Designing a nanobody against a Kazal-like domain-containing protein

The target is a Kazal-like domain-containing protein from Bacteroidota, or possibly one domain of it.

Target sequence: MNITYIFSFLVGIFIMSCSSDQTSEDSCVDESIIDEFSVCIEIYQPVCGCDGITYPNSCYATNFNGITSYSEGSCN

Starting nanobody, numbered sequentially along the chain: QVQLQESGGGLVQPGGSLRLSCAASGTLVGLRNMGWYRQAPGKERELVASILRSGSTSYAESVEGRFTISRDNVKNTLYLQMNSLKPEDTAMYYCRDFLTFSWGQGTQVTVSS

Predicted structure:
């Protein structure tokens, strides 16, 4: 006597994640976030901006240069 | 790497005019957000004028209508035209590339009667 496990293959509907587009270079610099009259600390903690430029810290990237995204560390 | 050299300061009477120059090397003035700062005796440095890479300009309220920032991309030089000068404009003036911590030696502007 065979014990048949009726396990229907519940093919779980694989929820297709919407692929997120990377931000284009045209949206990297947003002049509306620039506040050149603000004060940035002069401590070197470099970031790599979405434009491929190394900034001396995140405040310089965002407040002085309008960079909307960056990663820690120098470019390259 | 980046070097900025200010010039054109001097002694001038109230109501006079001066044009400051900032010769740049190691950077291109046309591709940078840049500005002019000043430091009066016993005060912190303050931004007086800026020019963005796009060409948009901004001014401190104390100098608006009297000062004009501009650049010459061929000479790689930033300018500050200062008109209707007042004694309170007396300061050391510095240009700056907003990409670096670097400051030049500055150029002295003295406005006195």
């Amino acid at each position: 006597m065979n014990i048949t496990y009726i396990f229907s293959f519940l093919v779980g509907i694989f929820i297709m994640s919407c692929s997120s587009d990377q931000t284009s270079e045209d949206s990297c610099v947003d002049e509306s976030i620039i506040d050149e009259f603000s004060v940035c600390i002069e401590i070197y903690q470099p970031v790599c901006g979405c434009d491929g430029i190394t900034y001396p810290n995140s405040c310089y990237a965002t407040n002085f240069n309008g960079i909307t995204s960056y990663s820690e560390g120098s470019c390259n | 790497q980046v070097q900025l050299q200010e010039s054109g300061g001097g002694l001038v009477q109230p109501g006079g005019s001066l044009r400051l120059s900032c010769a740049a090397s190691g950077t291109l003035v046309g591709l940078r957000n840049m500005g002019w700062y000043r430091q009066a005796p016993g005060k912190e440095r303050e931004l007086v004028a800026s020019i963005l890479r796009s060409g948009s300009t901004s001014y401190a309220e104390s100098v608006e209508g009297r000062f004009t920032i501009s650049r010459d991309n061929v000479k790689n030089t930033l300018y500050l035209q200062m008109n209707s000068l007042k004694p309170e404009d007396t300061a050391m003036y510095y240009c700056r590339d907003f990409l670096t911590f670097s400051w030049g030696q500055g150029t002295q502007v003295t406005v006195s009667s």

All structures and binding changes here are computed predictions rather than measurements.

The first mutant carries S58T in the binder's CDR2. Put simply, it is predicted to hold the target about as tightly as the starting design, which remains the parent. Ser58 only grazes the target's Glu36 and Phe37. Threonine adds a methyl group and rests against Phe37, but this small contact brings no evident benefit.

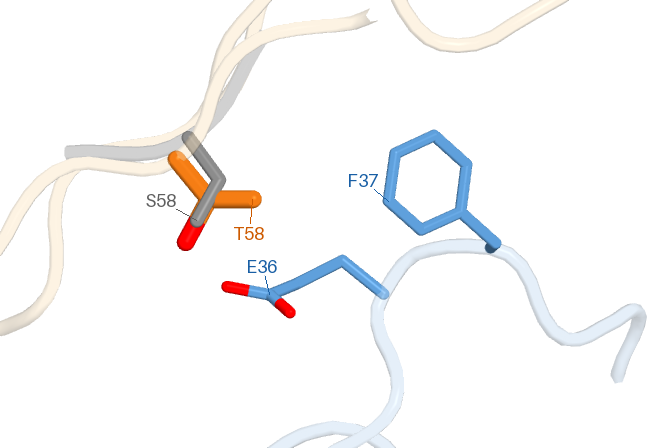
S58T beside the target's Glu36 and Phe37, with the old side chain gray, the new one orange and target residues blue. Throughout, dashed lines are the polar contacts of just the one model drawn; the description keeps to bonds found in a majority of the models.

With R96L in CDR3, predicted binding is far worse than the parent's, and the replacement is dropped. Arg96 forms a salt bridge with the target's Glu42, and both hydrogen-bonds to and lies against its Tyr60. Leucine, shorter and uncharged, makes no lasting contact. The binder's Phe101 also leaves the target's Glu42, Ile43 and Tyr44 and picks up Phe64, which suggests that the arginine helps position the rest of the loop.

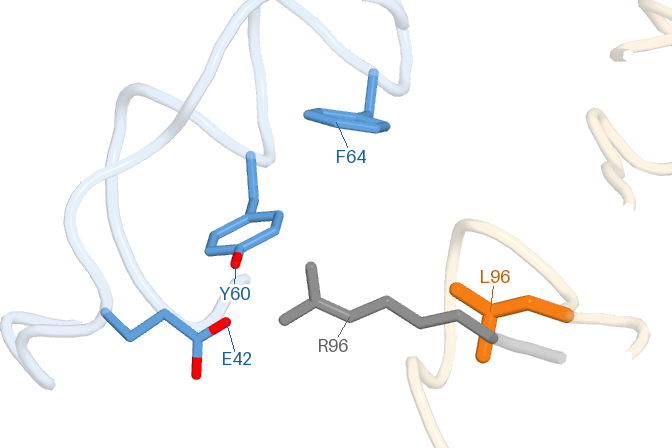
R96L with the target's Glu42, Tyr60 and Phe64.

The combination of R53Q and S58N in CDR2 with F101W in CDR3 is classed as strongly affinity-reducing in the prediction, and is discarded. Position 53 gives up a faint touch on the target's Val29, Asn58 gains a hydrogen bond to Glu36, and Trp101 meets the same target residues as phenylalanine did. The binder's framework residue Trp103 loses its hydrogen bond to the target's Glu42. A bulkier ring or the lost positive charge could be responsible, but this mutant cannot separate them.

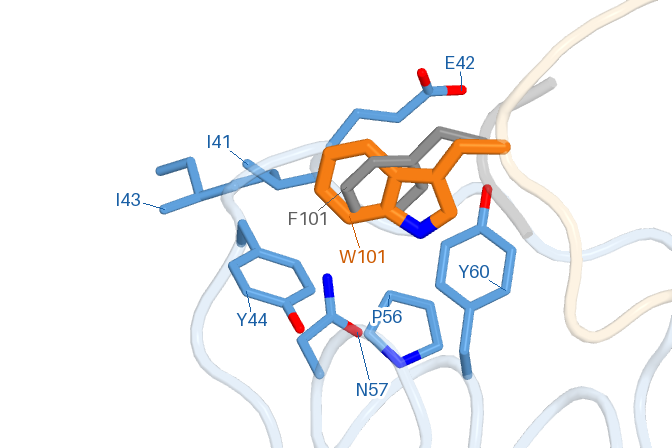
F101W among the target's Glu42, Ile43, Tyr44, Pro56 and Tyr60.

F101E on its own is expected to make the binder grip much less tightly, so the parent stands. Phe101 lies on a largely nonpolar patch formed by the target's Ile43, Tyr44, Pro56 and Tyr60, with Glu42 alongside. The mutant cannot be placed reliably on the target. Glutamate probably suits this patch poorly because it would bury a charge and bring it close to another acid.

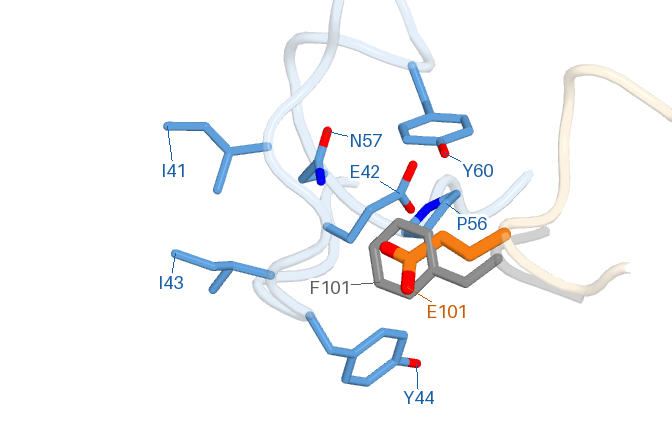
F101E with the target's Glu42, Ile43, Tyr44, Pro56 and Tyr60.

After L99R in CDR3, modelled binding is better than the parent's, and this mutant becomes the new parent. Leu99 lies against Ile53 and Tyr55 on a strand of the target, whereas arginine keeps only Tyr55. Elsewhere, the backbone of the binder's Ser54 gains a hydrogen bond to the target's Glu31, and the binder's Trp103 loses its bond to Glu42. These contacts do not readily explain the gain. Charge may do so, since the target is rich in acidic residues and has no lysine or arginine.

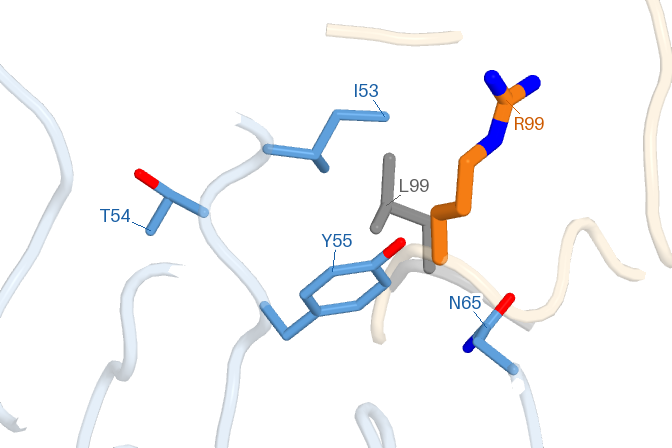
L99R beside the target's Ile53, Thr54, Tyr55 and Asn65.

The CDR2 replacement S56R is predicted to be affinity-neutral and is not adopted. Ser56 scarcely reaches the target's Glu31, while the longer arginine hydrogen-bonds to that residue's backbone. It forms no salt bridge, and the new bond may merely offset the cost of restraining a flexible side chain.

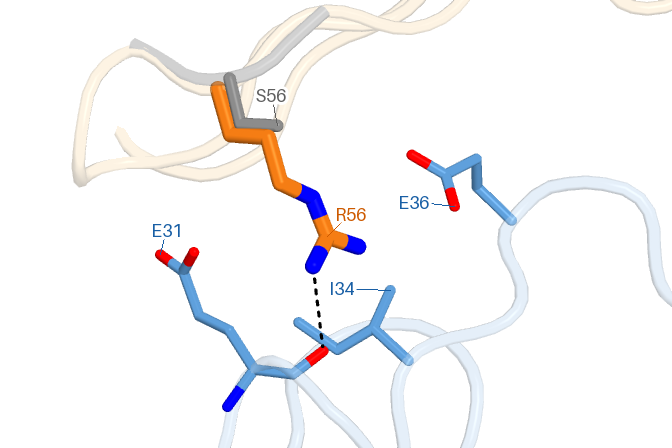
S56R near the target's Glu31, Ile34 and Glu36.

When S56R is paired with S58K, the binder is predicted to stick more tightly, and both replacements pass into the parent. Arg56 now forms a salt bridge with the target's Glu36, although Lys58, like the serine before it, only brushes Glu36 and Phe37. The binder's Leu52 gains contact with Glu36, its Arg99 reaches Ile53, and its Trp103 recovers the bond to Glu42, while its Ser54 loses the backbone bond to Glu31. Since S56R alone made little difference, the lysine evidently matters, by itself or with the arginine, perhaps by adding positive charge near an acidic loop.

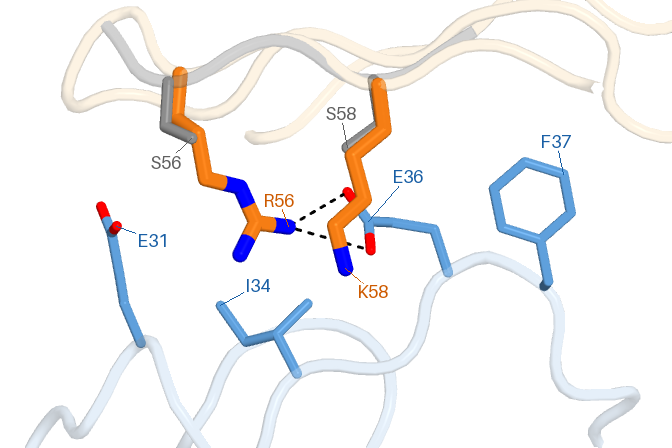
S56R and S58K with the target's Glu31, Ile34, Glu36 and Phe37.

Computed binding with R53K in CDR2 and F98M in CDR3 is on par with that of the parent, which is retained. Neither residue at position 53 engages the target steadily. Met98 reproduces the phenylalanine's packing on the target's Glu36 and Phe64 and its backbone hydrogen bond to Asn65, and the binder's Arg56 adds a bond to the Glu31 backbone. A flexible nonpolar chain thus seems able to stand in for the ring.

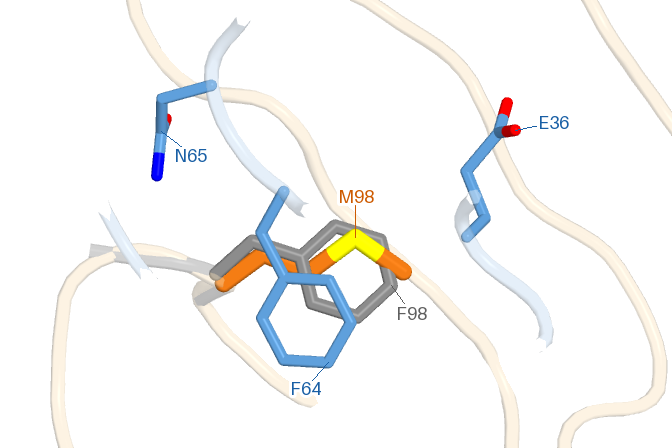
F98M with the target's Glu36, Phe64 and Asn65.

K58R together with R99E is computed to be affinity-reducing, and neither is kept. Arg58 conserves the charge and settles against the target's Phe37. Glu99 still touches the target's Tyr55 but loses Ile53. Reversing a charge next to so acidic a protein is the likelier cause, although the two replacements are not tested apart.

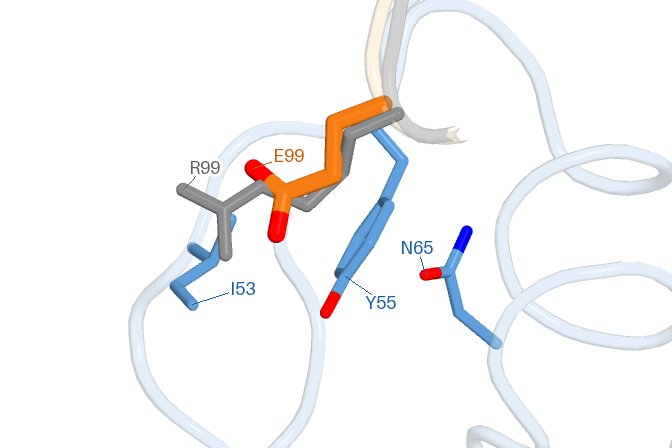
R99E beside the target's Ile53, Tyr55 and Asn65.

A mutant with S54K and R56G in CDR2 and T100M in CDR3 is expected to hold the target far less tightly, and is set aside. Lys54 leans on the target's Glu31 without the serine's hydrogen bond, and Gly56 has no side chain with which to reach Glu36. The binder's Lys58 takes over that salt bridge and meets Phe37, but its Leu52, Arg99 and Trp103 each lose a contact. Met100, like threonine, hardly touches the target's Tyr60. Net charge is unchanged, so the placement of charges and hydrogen bonds appears to matter too.

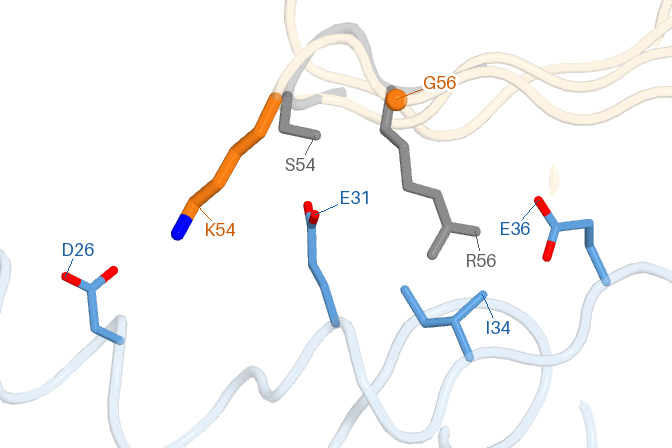
S54K and R56G with the target's Asp26, Glu31, Ile34 and Glu36.

With R53K and T57I in CDR2 and F101L in CDR3, predicted binding surpasses the parent's, and all three are carried forward. Lys53 just reaches the target's Glu25, position 57 stays out of contact, and Leu101 covers the same patch as phenylalanine, so an aromatic ring is not required there. The binder's Arg56 gains hydrogen bonds to the backbones of the target's Glu31 and Ile34, and its Lys58 rests on Phe37, while its Phe98 leaves Glu36. CDR2 may be better seated, but no single replacement can take the credit.

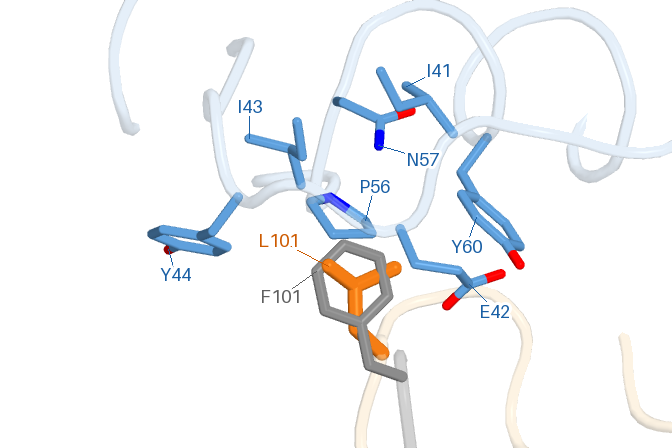
F101L among the target's Glu42, Ile43, Tyr44, Pro56 and Tyr60.

The prediction marks F98I as strongly affinity-reducing, and the parent is unchanged. Isoleucine keeps both the packing on the target's Phe64 and the backbone bond to Asn65. The binder's Asn33 gains a hydrogen bond to Asn65, and its Leu101 loses the target's Ile43. These shifts seem small for so large an effect. Because methionine was tolerated in an earlier parent, one possibility is that isoleucine's branch next to the backbone strains CDR3.

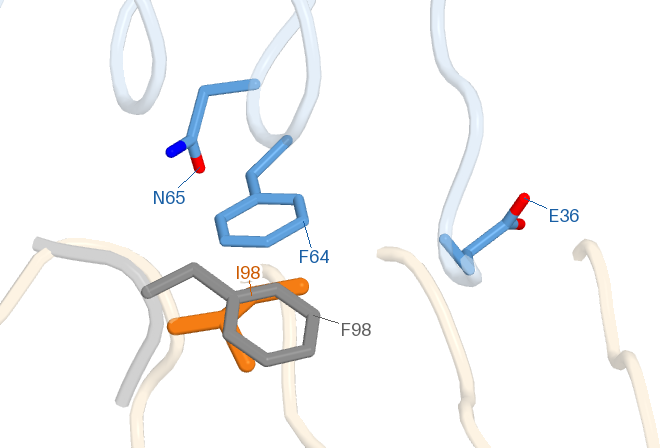
F98I with the target's Glu36, Phe64 and Asn65.

Combining F98Y, R99Y and L101F in CDR3 makes the binder stick less tightly in the model, so none is adopted. Tyr98 and Phe101 preserve the contacts of the residues they replace, and Tyr99 adds the target's Asn65 to Ile53 and Tyr55. The binder's Asn33 and Arg96 also gain contacts, while its Leu52 loses the target's Glu36. Wider contact does not help here, and the loss of charge at position 99 is one plausible reason.

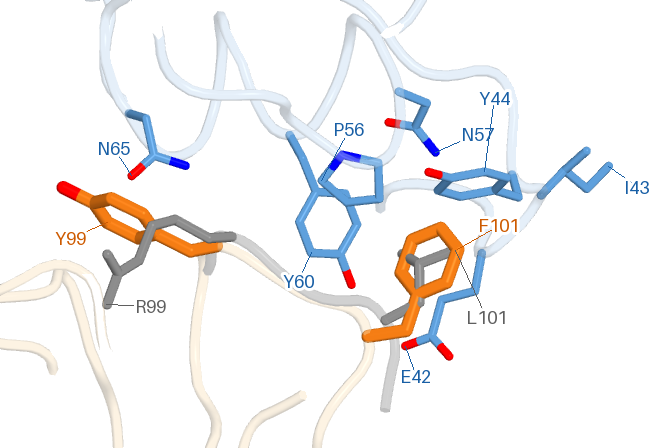
L101F and R99Y with the target's Glu42, Ile43, Tyr44, Pro56, Tyr60 and Asn65.

After R32E in CDR1 and R96Y in CDR3, modelled binding falls far below that of the parent, which stays in place. In the parent, Arg32 forms a salt bridge with the target's Glu25 and lies against Ile53, whereas Glu32 does neither. Tyr96 loses the salt bridge to Glu42 and only skims Tyr60. Among other shifts, the binder's Asn33 loses its bond to the backbone of the target's Phe64. The result agrees with R96L, although the charge reversal at position 32 may add to the loss.

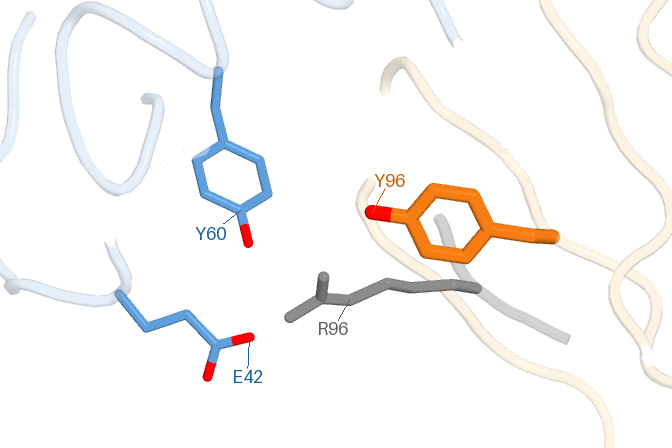
R96Y with the target's Glu42 and Tyr60.

R99M alone is predicted to be affinity-reducing, and arginine is retained. Methionine lies on the target's Ile53 and Tyr55 just as arginine does, and the binder's Phe98 even regains the target's Glu36. With packing preserved, the comparison supports the inference from L99R that the charged, polar end of Arg99 is useful even without a salt bridge.

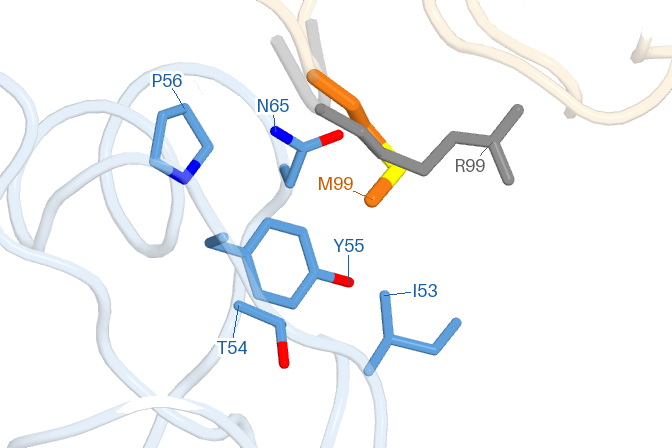
R99M beside the target's Ile53, Thr54, Tyr55, Pro56 and Asn65.

With S54N in CDR2 and R99K and L101G in CDR3, the binder is expected to cling much less tightly, and the mutant is rejected. Asn54 loses the hydrogen bond to the target's Glu31, and the binder's Leu52 also leaves that residue. Lys99 keeps its charge and the target's Ile53 but loses Tyr55. Gly101 retains only a faint touch on Tyr60. Uncovering the nonpolar patch is probably the largest cost, though it is not isolated.

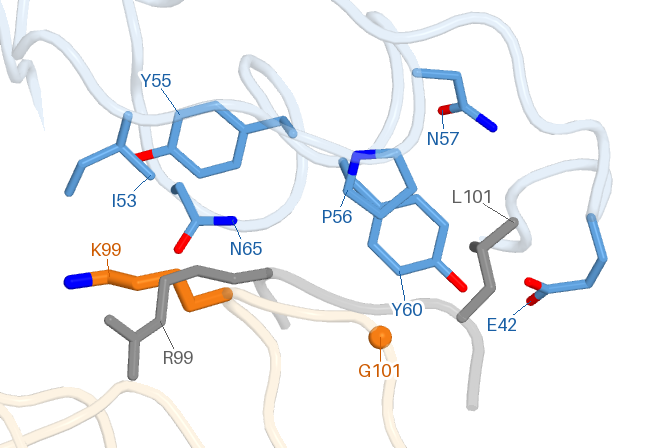
L101G and R99K with the target's Glu42, Ile53, Tyr55, Pro56 and Tyr60.

Predicted binding with R32Y in CDR1 and L52V in CDR2 is worse than the parent's, and neither is kept. Tyr32 still meets the target's Ile53 but cannot form the salt bridge with Glu25. The shorter Val52 keeps Glu31 and loses Ile34 and Glu36. The binder's Arg56 gives up its bonds to the target backbone, and its Lys58 leaves Phe37. New packing by the binder's Ala60 and Phe98 apparently fails to compensate.

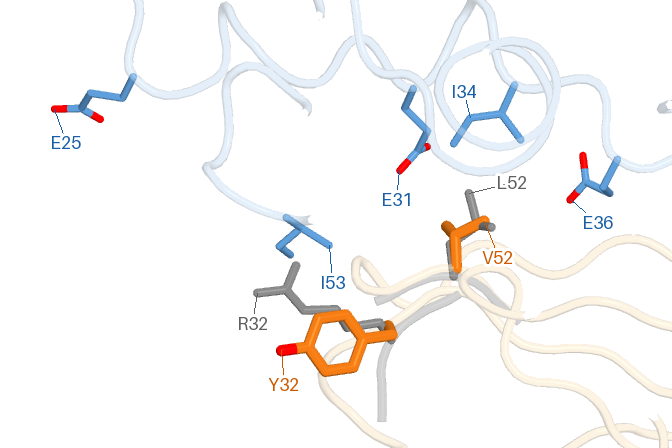
L52V and R32Y with the target's Glu25, Glu31, Ile34, Glu36 and Ile53.

The CDR2 pair L52Q and S54T is classed as affinity-reducing in the model, and the parent stands. Gln52 keeps the target's Ile34, leaves Glu31 and hydrogen-bonds to Glu36, while Thr54 preserves the bond to Glu31 and adds packing. The binder's Arg32 gains a salt bridge with the target's Asp51, but its Arg56 loses both its bonds to the target backbone and its bridge to Glu36. As in the valine mutant, this suggests that Leu52 helps hold Arg56 in place.

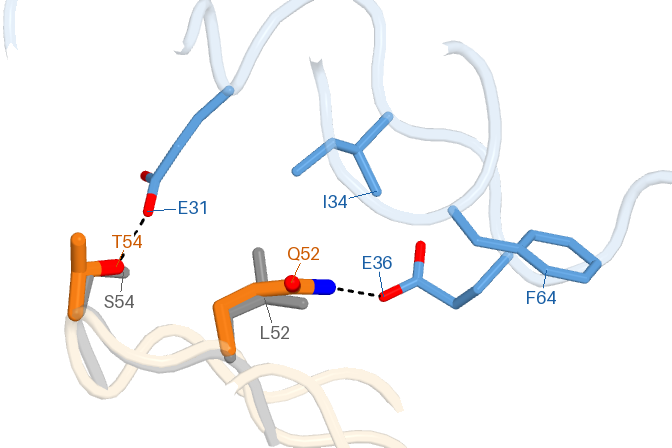
L52Q and S54T with the target's Glu31, Ile34, Glu36 and Phe64.

L52Y and R56Y in CDR2, with L101K in CDR3, are predicted to loosen the binder's hold greatly, and are discarded. No dependable arrangement of the complex emerges, so new contacts cannot be described. The replacements remove the leucine and arginine that engage the target's Glu31, Ile34 and Glu36, and put a charge on the nonpolar patch around its Tyr44. Any of these could contribute.

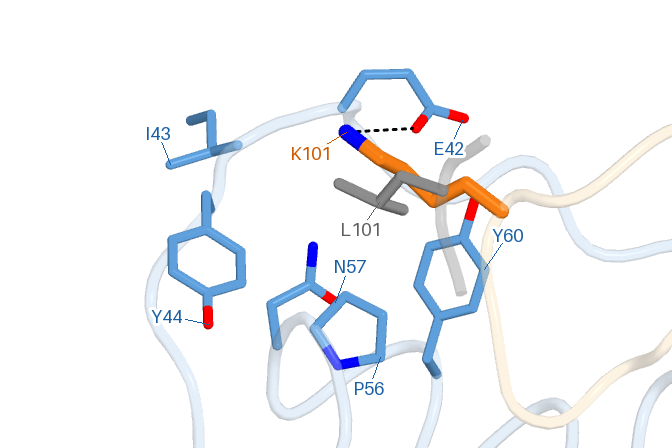
L101K with the target's Glu42, Ile43, Tyr44, Pro56 and Tyr60.

The best design overall carries R53K, S56R, T57I, S58K, L99R and F101L. It is predicted to bind far better than the starting nanobody, and its interface is modelled with confidence.

Final sequence: QVQLQESGGGLVQPGGSLRLSCAASGTLVGLRNMGWYRQAPGKERELVASILKSGRIKYAESVEGRFTISRDNVKNTLYLQMNSLKPEDTAMYYCRDFRTLSWGQGTQVTVSS

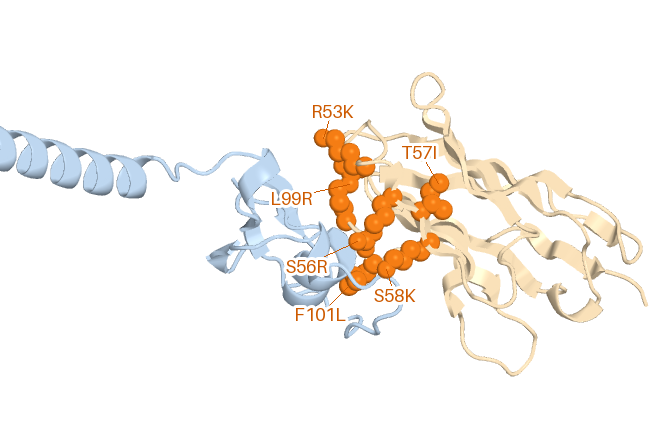
The final complex, with the target pale blue, the binder pale orange and side chains that differ from the start as orange spheres.

For this acidic target, the predictions favor well-placed positive charge around a few nonpolar contacts. In the binder's CDR3, they favor Arg96 against the target's Glu42 and Tyr60, and Arg99 along its Ile53 and Tyr55. Binder position 101 suits leucine or phenylalanine on the patch around the target's Tyr44, and position 98 suits phenylalanine, or apparently methionine, against its Phe64. In CDR2, the favored arrangement has Leu52, Ser54 and Arg56 engaging the target's Glu31, Ile34 and Glu36, with Lys58 beside its Phe37. The binder's Arg32 pairs with the target's Glu25, and its unvaried Asn33, Leu47 and Ser50 complete the interface.

The predictions disfavor losing Arg96 or Arg99, placing isoleucine at position 98, and putting glutamate at position 101. With less certainty, because these changes came in combinations, they also disfavor glycine or lysine at position 101, acidic residues at positions 32 and 99, and the loss of Arg32, Leu52 or Arg56.